# Mutating a minibinder against an AcrR family regulator

The target is an AcrR family transcriptional regulator from Novispirillum itersonii.

Target sequence: MTLFLEQGFERTSLSDILRHSKGSRSTLYEAFGNKEGLLRAMVREACHRVWDTVDPGADGEDCPGVSATREDLTAFGLHFLRTVMSPGSIAVYRIMAAEGTRFPDIARQFYDEGPKLLTDRLTAVFRRGQAEGLLMDGDARLMAQIFIGTLFSDFHVRRTLGLAPVIEEQEMAYRVGVAVDVFLTGAGRRRGG

Starting binder: MKISSDTFSEDEKKAAIEFLKQLYEEAGGEDKEEVDRLLEAAKNGDTSAYIVMFYILYYDDNQ

The two are predicted to dock like this:
Amino acid sequence: MTLFLEQGFERTSLSDILRHSKGSRSTLYEAFGNKEGLLRAMVREACHRVWDTVDPGADGEDCPGVSATREDLTAFGLHFLRTVMSPGSIAVYRIMAAEGTRFPDIARQFYDEGPKLLTDRLTAVFRRGQAEGLLMDGDARLMAQIFIGTLFSDFHVRRTLGLAPVIEEQEMAYRVGVAVDVFLTGAGRRRGG
Amino acid sequence: MKISSDTFSEDEKKAAIEFLKQLYEEAGGEDKEEVDRLLEAAKNGDTSAYIVMFYILYYDDNQ
Repeated sequence: MTLFLEQGFERTSLSDILRHSKGSRSTLYEAFGNKEGLLRAMVREACHRVWDTVDPGADGEDCPGVSATREDLTAFGLHFLRTVMSPGSIAVYRIMAAEGTRFPDIARQFYDEGPKLLTDRLTAVFRRGQAEGLLMDGDARLMAQIFIGTLFSDFHVRRTLGLAPVIEEQEMAYRVGVAVDVFLTGAGRRRGG
Repeated sequence: MKISSDTFSEDEKKAAIEFLKQLYEEAGGEDKEEVDRLLEAAKNGDTSAYIVMFYILYYDDNQ
């Protein structure tokens, strides 16, 4: 599986079989229409997986099961990194980076259902954290964007460019721990105990 | 509906599985093992299986 994603499609023997396969494409065209339809489905799925730790609720902007505590932010960060650093997500991101201007409606979908939606929901979590005294007052949306940004760091870019290996679970946990600690030290309210 | 446990429709998964089964019959050696892993991924809604199919359709358009 990851072999195709690590070596590139062109450099595997299976790519030759796929190019010469005669009958398989009609079922794909019937289900997806074309490569745009398939990409749209893959983007939809990739964005959806980010939400598995965050209870999506029916159309709600809230994330009722997530709070601005260290425990919940750590759990969210781990799920986020596992999802966005997965070989499938990296491959979708590479496709969008290379071809996004050719698929502007899919690029809009990716943004609206991914980064924008995530930021909107974390903003609601952070506003509740401010009201509950967990976080200092301030621009909750900017705080959410900064927190997400620290989770990405430069590692996602290097992973996307093929300059870093698949991240191990222990490395993800370390990076999330540092990101949460930096965020709560800077944006959290000090509490005894 | 679109925010359920996975977002590939049953028709989409069926098409992917049918495509990969045909590929399995054509593949030999280590390629069969790779296709078998892709079949499991498609059944589970894993996008990695669908990326292979995207490149097939991509090369059809860019030939």

All structures and binding outcomes here are computed predictions, not measurements.

## 1. Thr7Asn and Glu12Ile

The Thr7Asn, Glu12Ile variant is predicted to bind more weakly than its parent, the starting design. Thr7, in the binder's N-terminal loop, hydrogen-bonds to target Arg44 and Glu45 and rests against His48; Asn holds no steady contact. In binder helix 1, Ile12 keeps target Phe32 and adds Ala41 but gives up the salt bridge to Arg44. The pose shifts, and either mutation could be responsible.

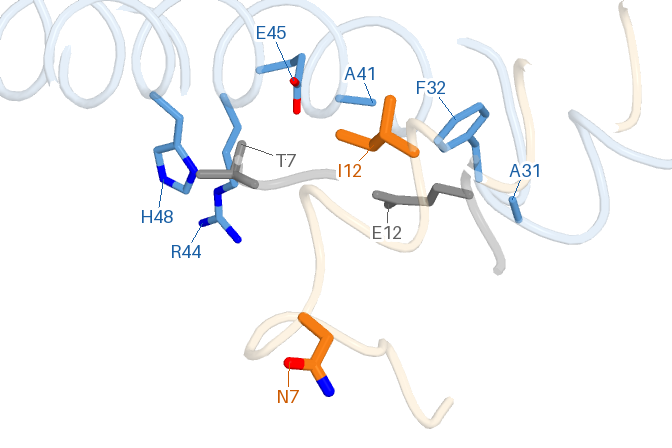
Glu12Ile and Thr7Asn near target Phe32, Arg44 and Glu45, with old side chains gray, new ones orange and target residues blue. Only one of the repeated predictions is pictured each time, with dashes for its possible hydrogen bonds; the text follows the consensus of the predictions, so the two can differ.

## 2. Glu26Arg, Asn44Gln and Tyr58Glu

With Glu26Arg, Asn44Gln and Tyr58Glu, the predicted result is an improvement in binding. In binder helix 3, Glu58 still lies against target Lys35, as Tyr did, and now forms salt bridges with it and with Arg102. This charge pairing is the likeliest benefit, since Arg26 loses a hydrogen bond to target Ser21 and Gln44 loses one to target Arg49. All three mutations enter the new parent.

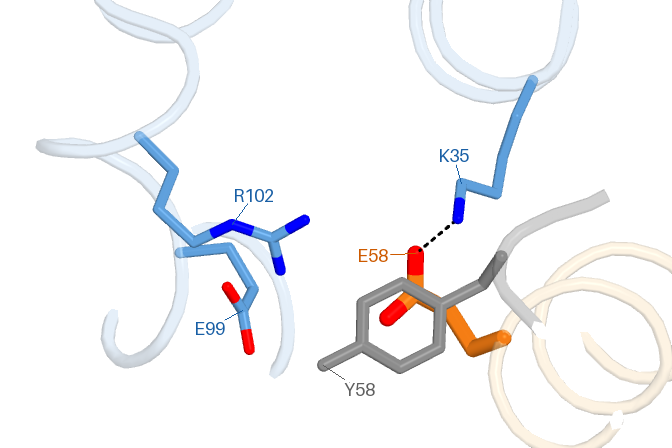
Tyr58Glu with target Lys35, Glu99 and Arg102.

## 3. Arg26Thr

Think of Arg26Thr as a predicted upgrade to binding. Arg26, in binder helix 1, only grazes target Ile17 and His20, whereas the compact Thr settles against Asp16. The pose shifts, bringing binder Ala15 onto target Thr27 and Leu28 and letting binder Glu18 hydrogen-bond to Thr27. The shorter side chain may allow the helix to seat better. Thr26 is carried forward.

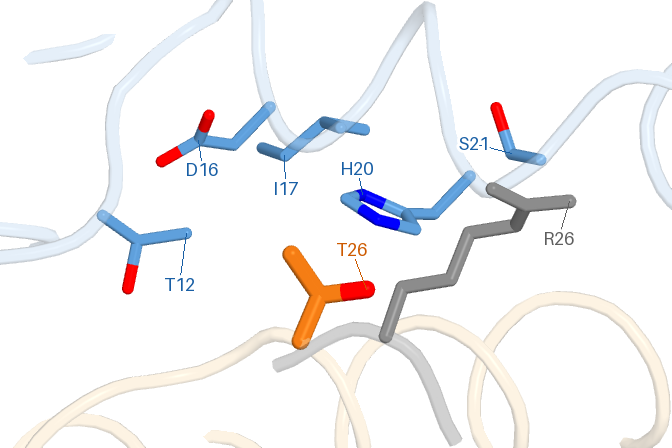
Arg26Thr beside target Asp16, Ile17 and His20.

## 4. Glu12Val, Ala15Ser and Asp61Ile

Owing to Glu12Val, Ala15Ser and Asp61Ile, the modelled complex weakens sharply. Val12 adds target Ala41 to its Phe32 contact, while the more polar Ser15 leaves target Thr27 and Leu28 for Phe32. Near the binder's C-terminus, Ile61 cannot keep Asp's salt bridge to target Lys35 and meets Arg102 and Phe103 instead. With the pose shifting too, I cannot apportion the loss.

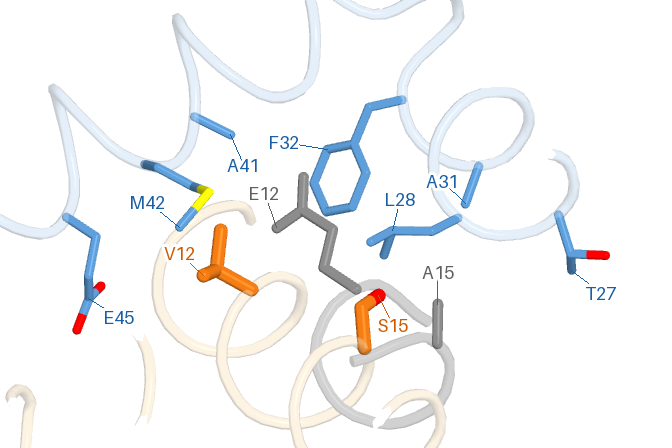
Glu12Val and Ala15Ser near target Thr27, Leu28, Phe32 and Ala41.

## 5. Asp6Leu

There is reason to expect that Asp6Leu makes binding much weaker. That is surprising, because Asp6 sits near the like charge of target Glu45, and Leu removes that repulsion while packing against Arg44 and His48. However, binder Thr7 loses its hydrogen bonds to Glu45 and its packing on Arg44. I suspect Asp6 helps keep the loop arranged for its neighbor to engage.

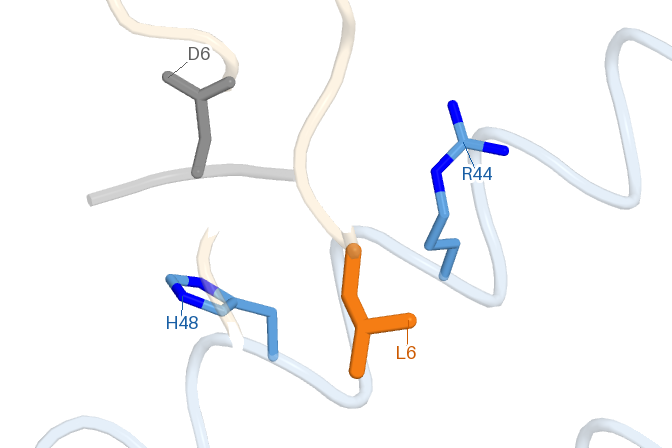
Asp6Leu with target Arg44 and His48, the old binder superposed on the new pose.

## 6. Leu57Glu and Asp61Trp

The Leu57Glu, Asp61Trp variant is a far weaker predicted binder than the parent. Leu57, in helix 3, packs against target Tyr29, Lys35 and Leu38; Glu ends up by Arg19. Trp61 trades the salt bridge with target Lys35 for a broad surface including Leu28, Phe32 and Leu38. The pose moves, plausibly because a charge replaces a packed hydrophobic residue while a bulky ring competes for its site.

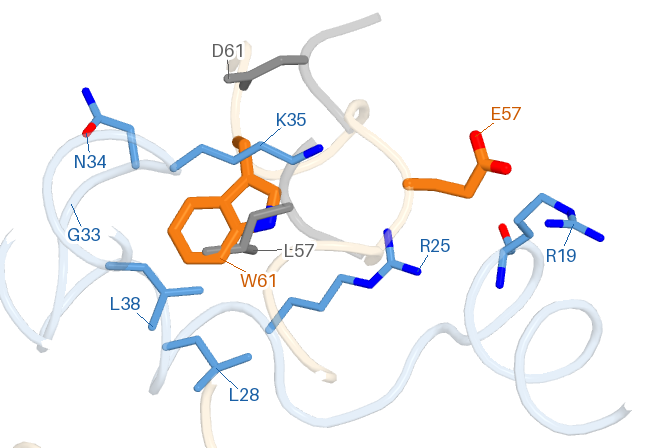
Asp61Trp and Leu57Glu near target Arg19, Leu28, Lys35 and Leu38, the old binder superposed on the new pose.

## 7. Asp6Glu, Glu18Gln and Ser48Pro

Were the binder to take on Asp6Glu, Glu18Gln and Ser48Pro, the expected result would be a large loss of binding. Glu6 only brushes the target, and binder Thr7 again loses its hydrogen bonds to target Glu45. Gln18 stays against target Thr27 without the hydrogen bond. Pro48 moves from target Pro87 to Leu5 and Gly88, and may strain binder helix 3. Any of these could drive the accompanying shift in pose.

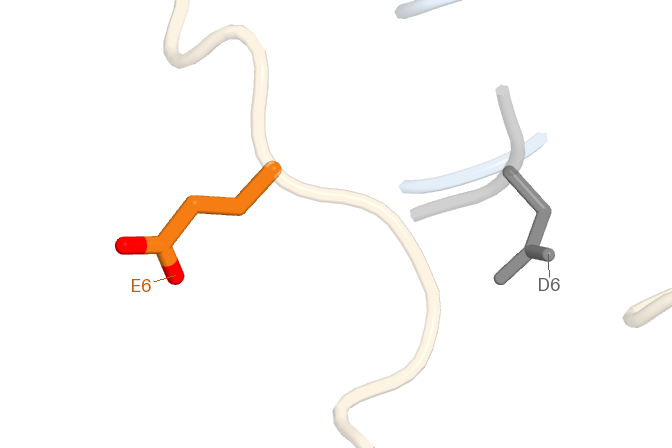
Asp6Glu, the old binder superposed on the new pose, with no target residue near enough to draw.

## 8. Phe19Leu

Phe19Leu amounts to a major downgrade in predicted binding. From binder helix 1, the Phe ring spans target Ser21, Ser24, Arg25 and Leu28, while Leu reaches only the serines. Binder Glu18 also lets go of target Thr27. Being hydrophobic seems insufficient here; the site appears to need the ring's size and reach.

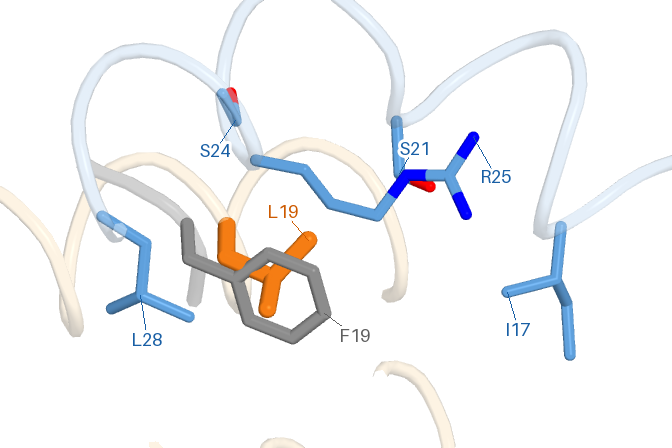
Phe19Leu against target Ser21, Ser24, Arg25 and Leu28.

## 9. Gly29Pro, Tyr50Leu and Met53Ala

With Gly29Pro, Tyr50Leu and Met53Ala, the predicted complex weakens drastically, and no reliable pose emerges. In the parent, binder Tyr50 covers target Phe32, Leu38 and Met42, and binder Met53 meets Leu28. Shrinking both probably underfills this hydrophobic surface. Gly29 hardly contacts the target, but Pro could distort the binder loop after helix 1.

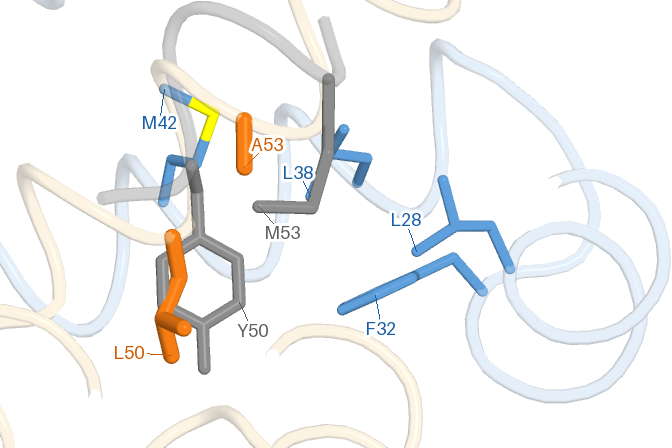
Tyr50Leu and Met53Ala with target Leu28, Phe32, Leu38 and Met42, the variant superposed on the parent's pose.

## 10. Ala27Leu, Ser48Asn and Glu58Gln

We can expect Ala27Leu, Ser48Asn and Glu58Gln to make binding weaker. Leu27 and Asn48 only skim the target, and binder Thr26 loses target Asp16. Gln58 hydrogen-bonds to target Lys35 and Glu99, relieving a repulsion with the latter but giving up a charge complementary to the former. The contacts do not clearly explain the decline.

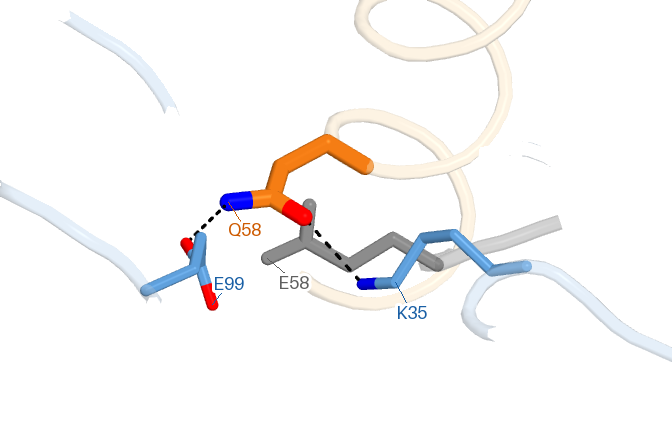
Glu58Gln with target Lys35 and Glu99.

## 11. Gln22Leu and Ile56Phe

The Gln22Leu, Ile56Phe variant is predicted to bind far more weakly than the parent. In binder helix 1, Leu22 cannot make Gln's hydrogen bonds to target Ser24. In helix 3, Phe56 keeps Ile's contacts with target Ile17 and Arg25 and extends to Leu18, Ser21 and Leu28. The pose shifts and binder Ala15 and Glu18 lose contacts, so the ring may act as a wedge, though the lost hydrogen bonds could matter equally.

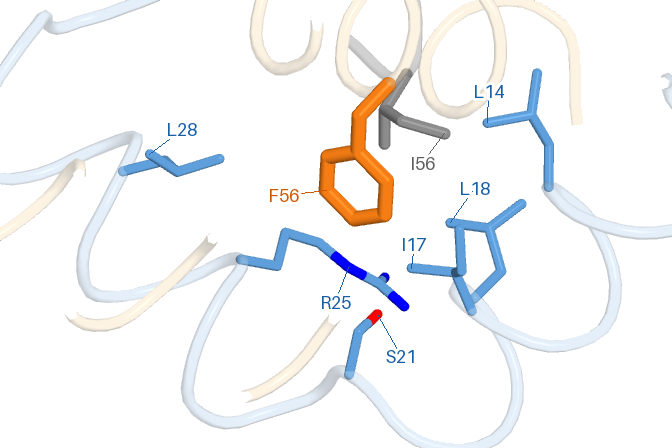
Ile56Phe among target Ile17, Leu18, Ser21, Arg25 and Leu28.

## 12. Thr47Leu and Tyr55Glu

Adopting Thr47Leu and Tyr55Glu gives a predicted improvement in binding. Both lie in binder helix 3. Thr47 touches target Met42 and Gly88, and Leu also reaches Glu45, Ala46 and Val92, apparently filling a largely nonpolar recess. Tyr55 packs against target Leu3 and Ile95, whereas Glu hydrogen-bonds to the backbone of Leu3 and Phe4, near a helix start where a carboxylate is often welcome. Either could supply the gain, and both join the parent.

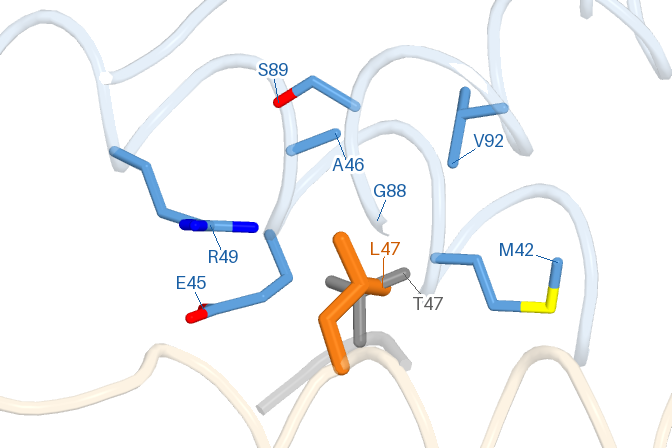
Thr47Leu with target Met42, Glu45, Ala46, Gly88 and Val92.

## 13. Lys2His, Glu12Trp and Ala15Gln

Think of Lys2His, Glu12Trp and Ala15Gln as a steep downgrade to modelled binding. His2 loses Lys's contact with target Thr53. Trp12 swaps the salt bridge with target Arg44 for packing on Leu38 and Ala41, and Gln15 moves from target Leu28 to Ala31. The pose shifts and binder Thr7 loses its hydrogen bonds to Arg44, perhaps because helix 1 cannot accommodate the added bulk.

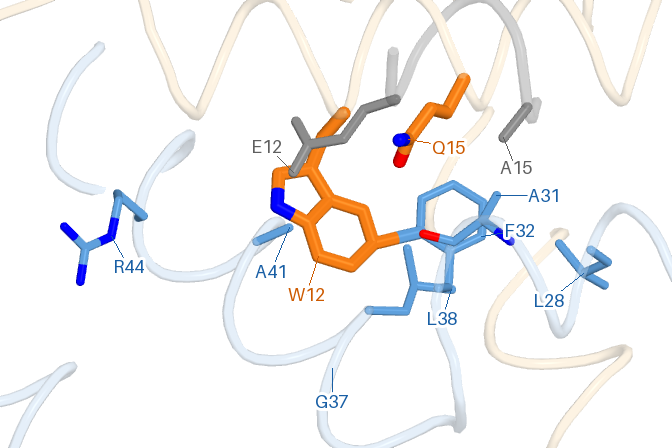
Glu12Trp and Ala15Gln near target Leu28, Ala31, Phe32 and Arg44.

## 14. Thr26Arg and Gly45Ala

Owing to Thr26Arg and Gly45Ala, the computed complex becomes much weaker. Arg26 keeps Thr's packing on target His20 and adds a backbone hydrogen bond, while Ala45, in the loop before helix 3, gains one to target Arg49. These local gains do not explain the outcome, although binder Glu55 loses its hydrogen bond to target Leu3. The result agrees with variant 3's preference for Thr26, but replacing the loop glycine may also cost something.

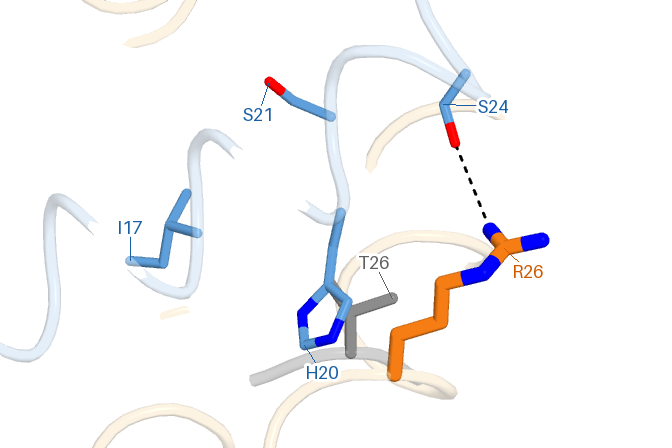
Thr26Arg near target Ile17, His20 and Ser21.

## 15. Glu12Gln

Glu12Gln is expected to make binding neither stronger nor weaker. Gln stays on target Phe32 and adds Ala31. The salt bridge to target Arg44 disappears, as do binder Thr7's hydrogen bonds to that residue. This isolated mutation suggests that the charge at position 12 is dispensable when the side chain keeps its shape and polarity. The parent retains Glu12.

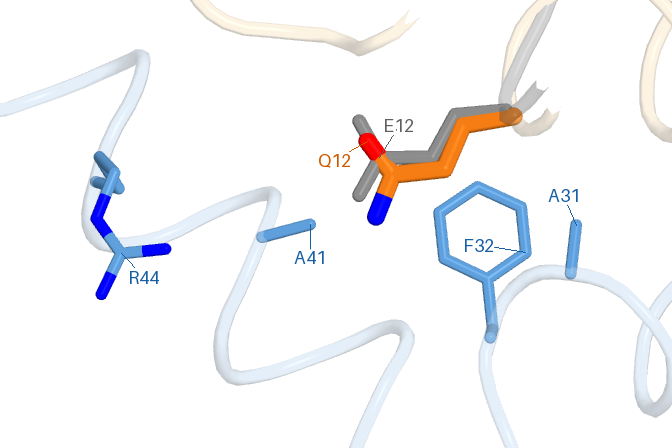
Glu12Gln with target Ala31, Phe32 and Arg44.

## 16. Glu12Thr and Asp60Glu

The Glu12Thr, Asp60Glu variant is a much weaker predicted binder than the parent. Thr12 keeps target Phe32 but loses Arg44, a loss that was tolerated with Gln. At the end of binder helix 3, Glu60 preserves the salt bridge to target Arg25 but no longer packs on Leu18. The short, branched Thr or the longer acid may fit poorly; this pair cannot tell us which.

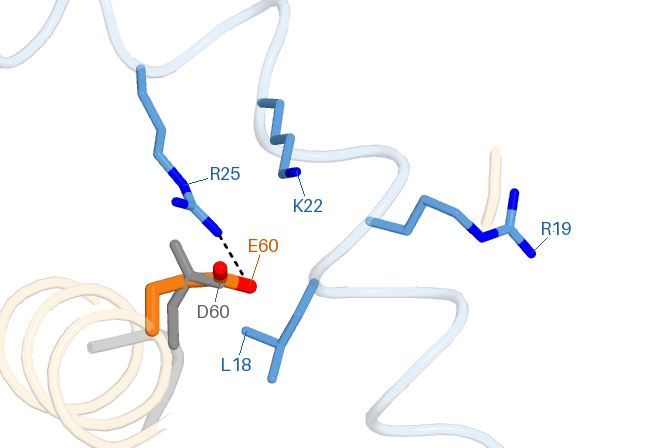
Asp60Glu near target Leu18 and Arg25.

## 17. Phe54Leu, Leu57Tyr and Tyr59Leu

Were the binder to acquire Phe54Leu, Leu57Tyr and Tyr59Leu, the prediction is a severe loss of binding, with no dependable pose. In the parent's helix 3, Phe54 nests among target Lys35, Leu38, Leu39, Met42 and Ile95. Binder Leu57 meets target Arg25, Tyr29 and Lys35, and binder Tyr59 packs on target Leu14 and hydrogen-bonds to Ser15. Shrinking two rings while enlarging the residue between them probably spoils the helix's fit.

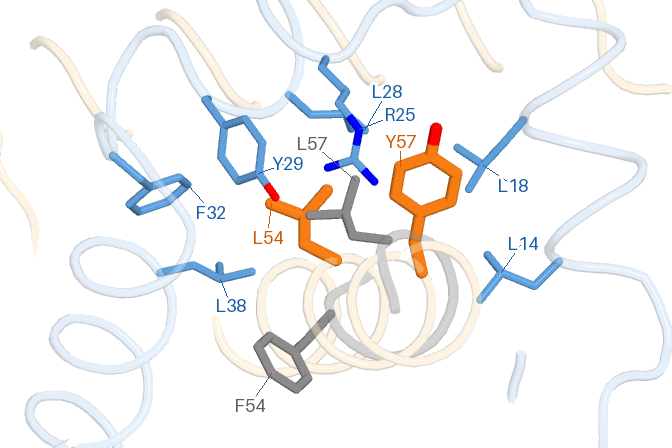
Leu57Tyr and Phe54Leu near target Arg25, Tyr29, Phe32 and Leu38.

## 18. Thr7Leu, Gln22Asp and Glu34Tyr

Thr7Leu, Gln22Asp and Glu34Tyr together are roughly neutral for predicted binding. Leu7 keeps the packing on target Arg44 and His48 and a backbone hydrogen bond to Glu45, unlike Asn in variant 1. Asp22 stays against target Ser24 without Gln's hydrogen bonds, while Tyr34, in binder helix 2, adds target Gly8 to its Phe9 contact. Gains may offset losses, and the parent stays.

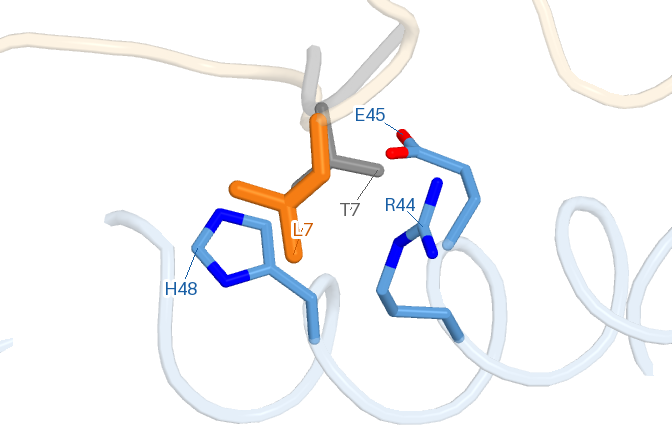
Thr7Leu with target Arg44, Glu45 and His48.

## What the predictions favor

The best design is variant 12, which differs from the start by Glu26Thr, Asn44Gln, Thr47Leu, Tyr55Glu and Tyr58Glu. It is predicted to bind far better than the start, with a confidently modelled interface.

Final binder: MKISSDTFSEDEKKAAIEFLKQLYETAGGEDKEEVDRLLEAAKQGDLSAYIVMFEILEYDDNQ

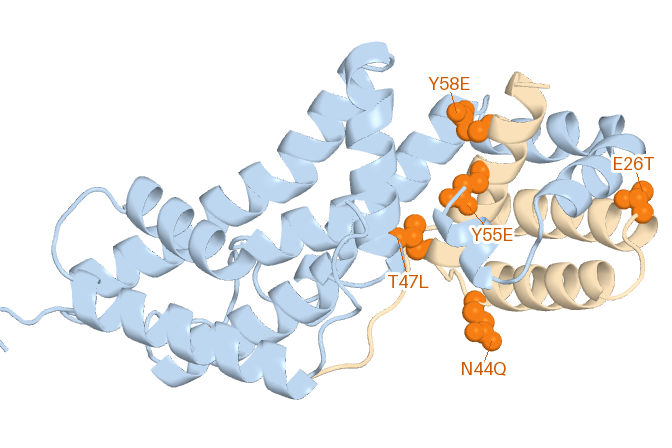
The final complex, with the target pale blue, the binder pale orange and side chains that differ from the start as orange spheres.

The predictions favor a well-filled hydrophobic face on binder helix 3. Leu47, Tyr50, Ile51 and Phe54 cover the target surface formed by Phe32, Leu38, Met42 and Val92, with binder Leu57 against target Tyr29. Acids suit the borders: binder Glu55 at the backbone of target Leu3 and Phe4, and binder Glu58, Asp60 and Asp61 at target Lys35 and Arg25. These preferences come from combined mutations, so individual contributions remain uncertain.

Single mutations give firmer guidance. In the binder, they favor Phe over Leu at 19, compact Thr over Arg at 26, and Asp over Leu at 6 despite the nearby like charge. Position 12 accepts Glu or Gln, and position 7 appears to need a residue that stays against target Arg44 and His48.

The models argue against shrinking the interface aromatics, adding bulk at binder positions 12, 56 or 61, and replacing the loop glycines, although these changes, apart from Phe19Leu, were only tried alongside others. Extra local contact is a poor guide, since it often comes with a shifted pose and losses elsewhere.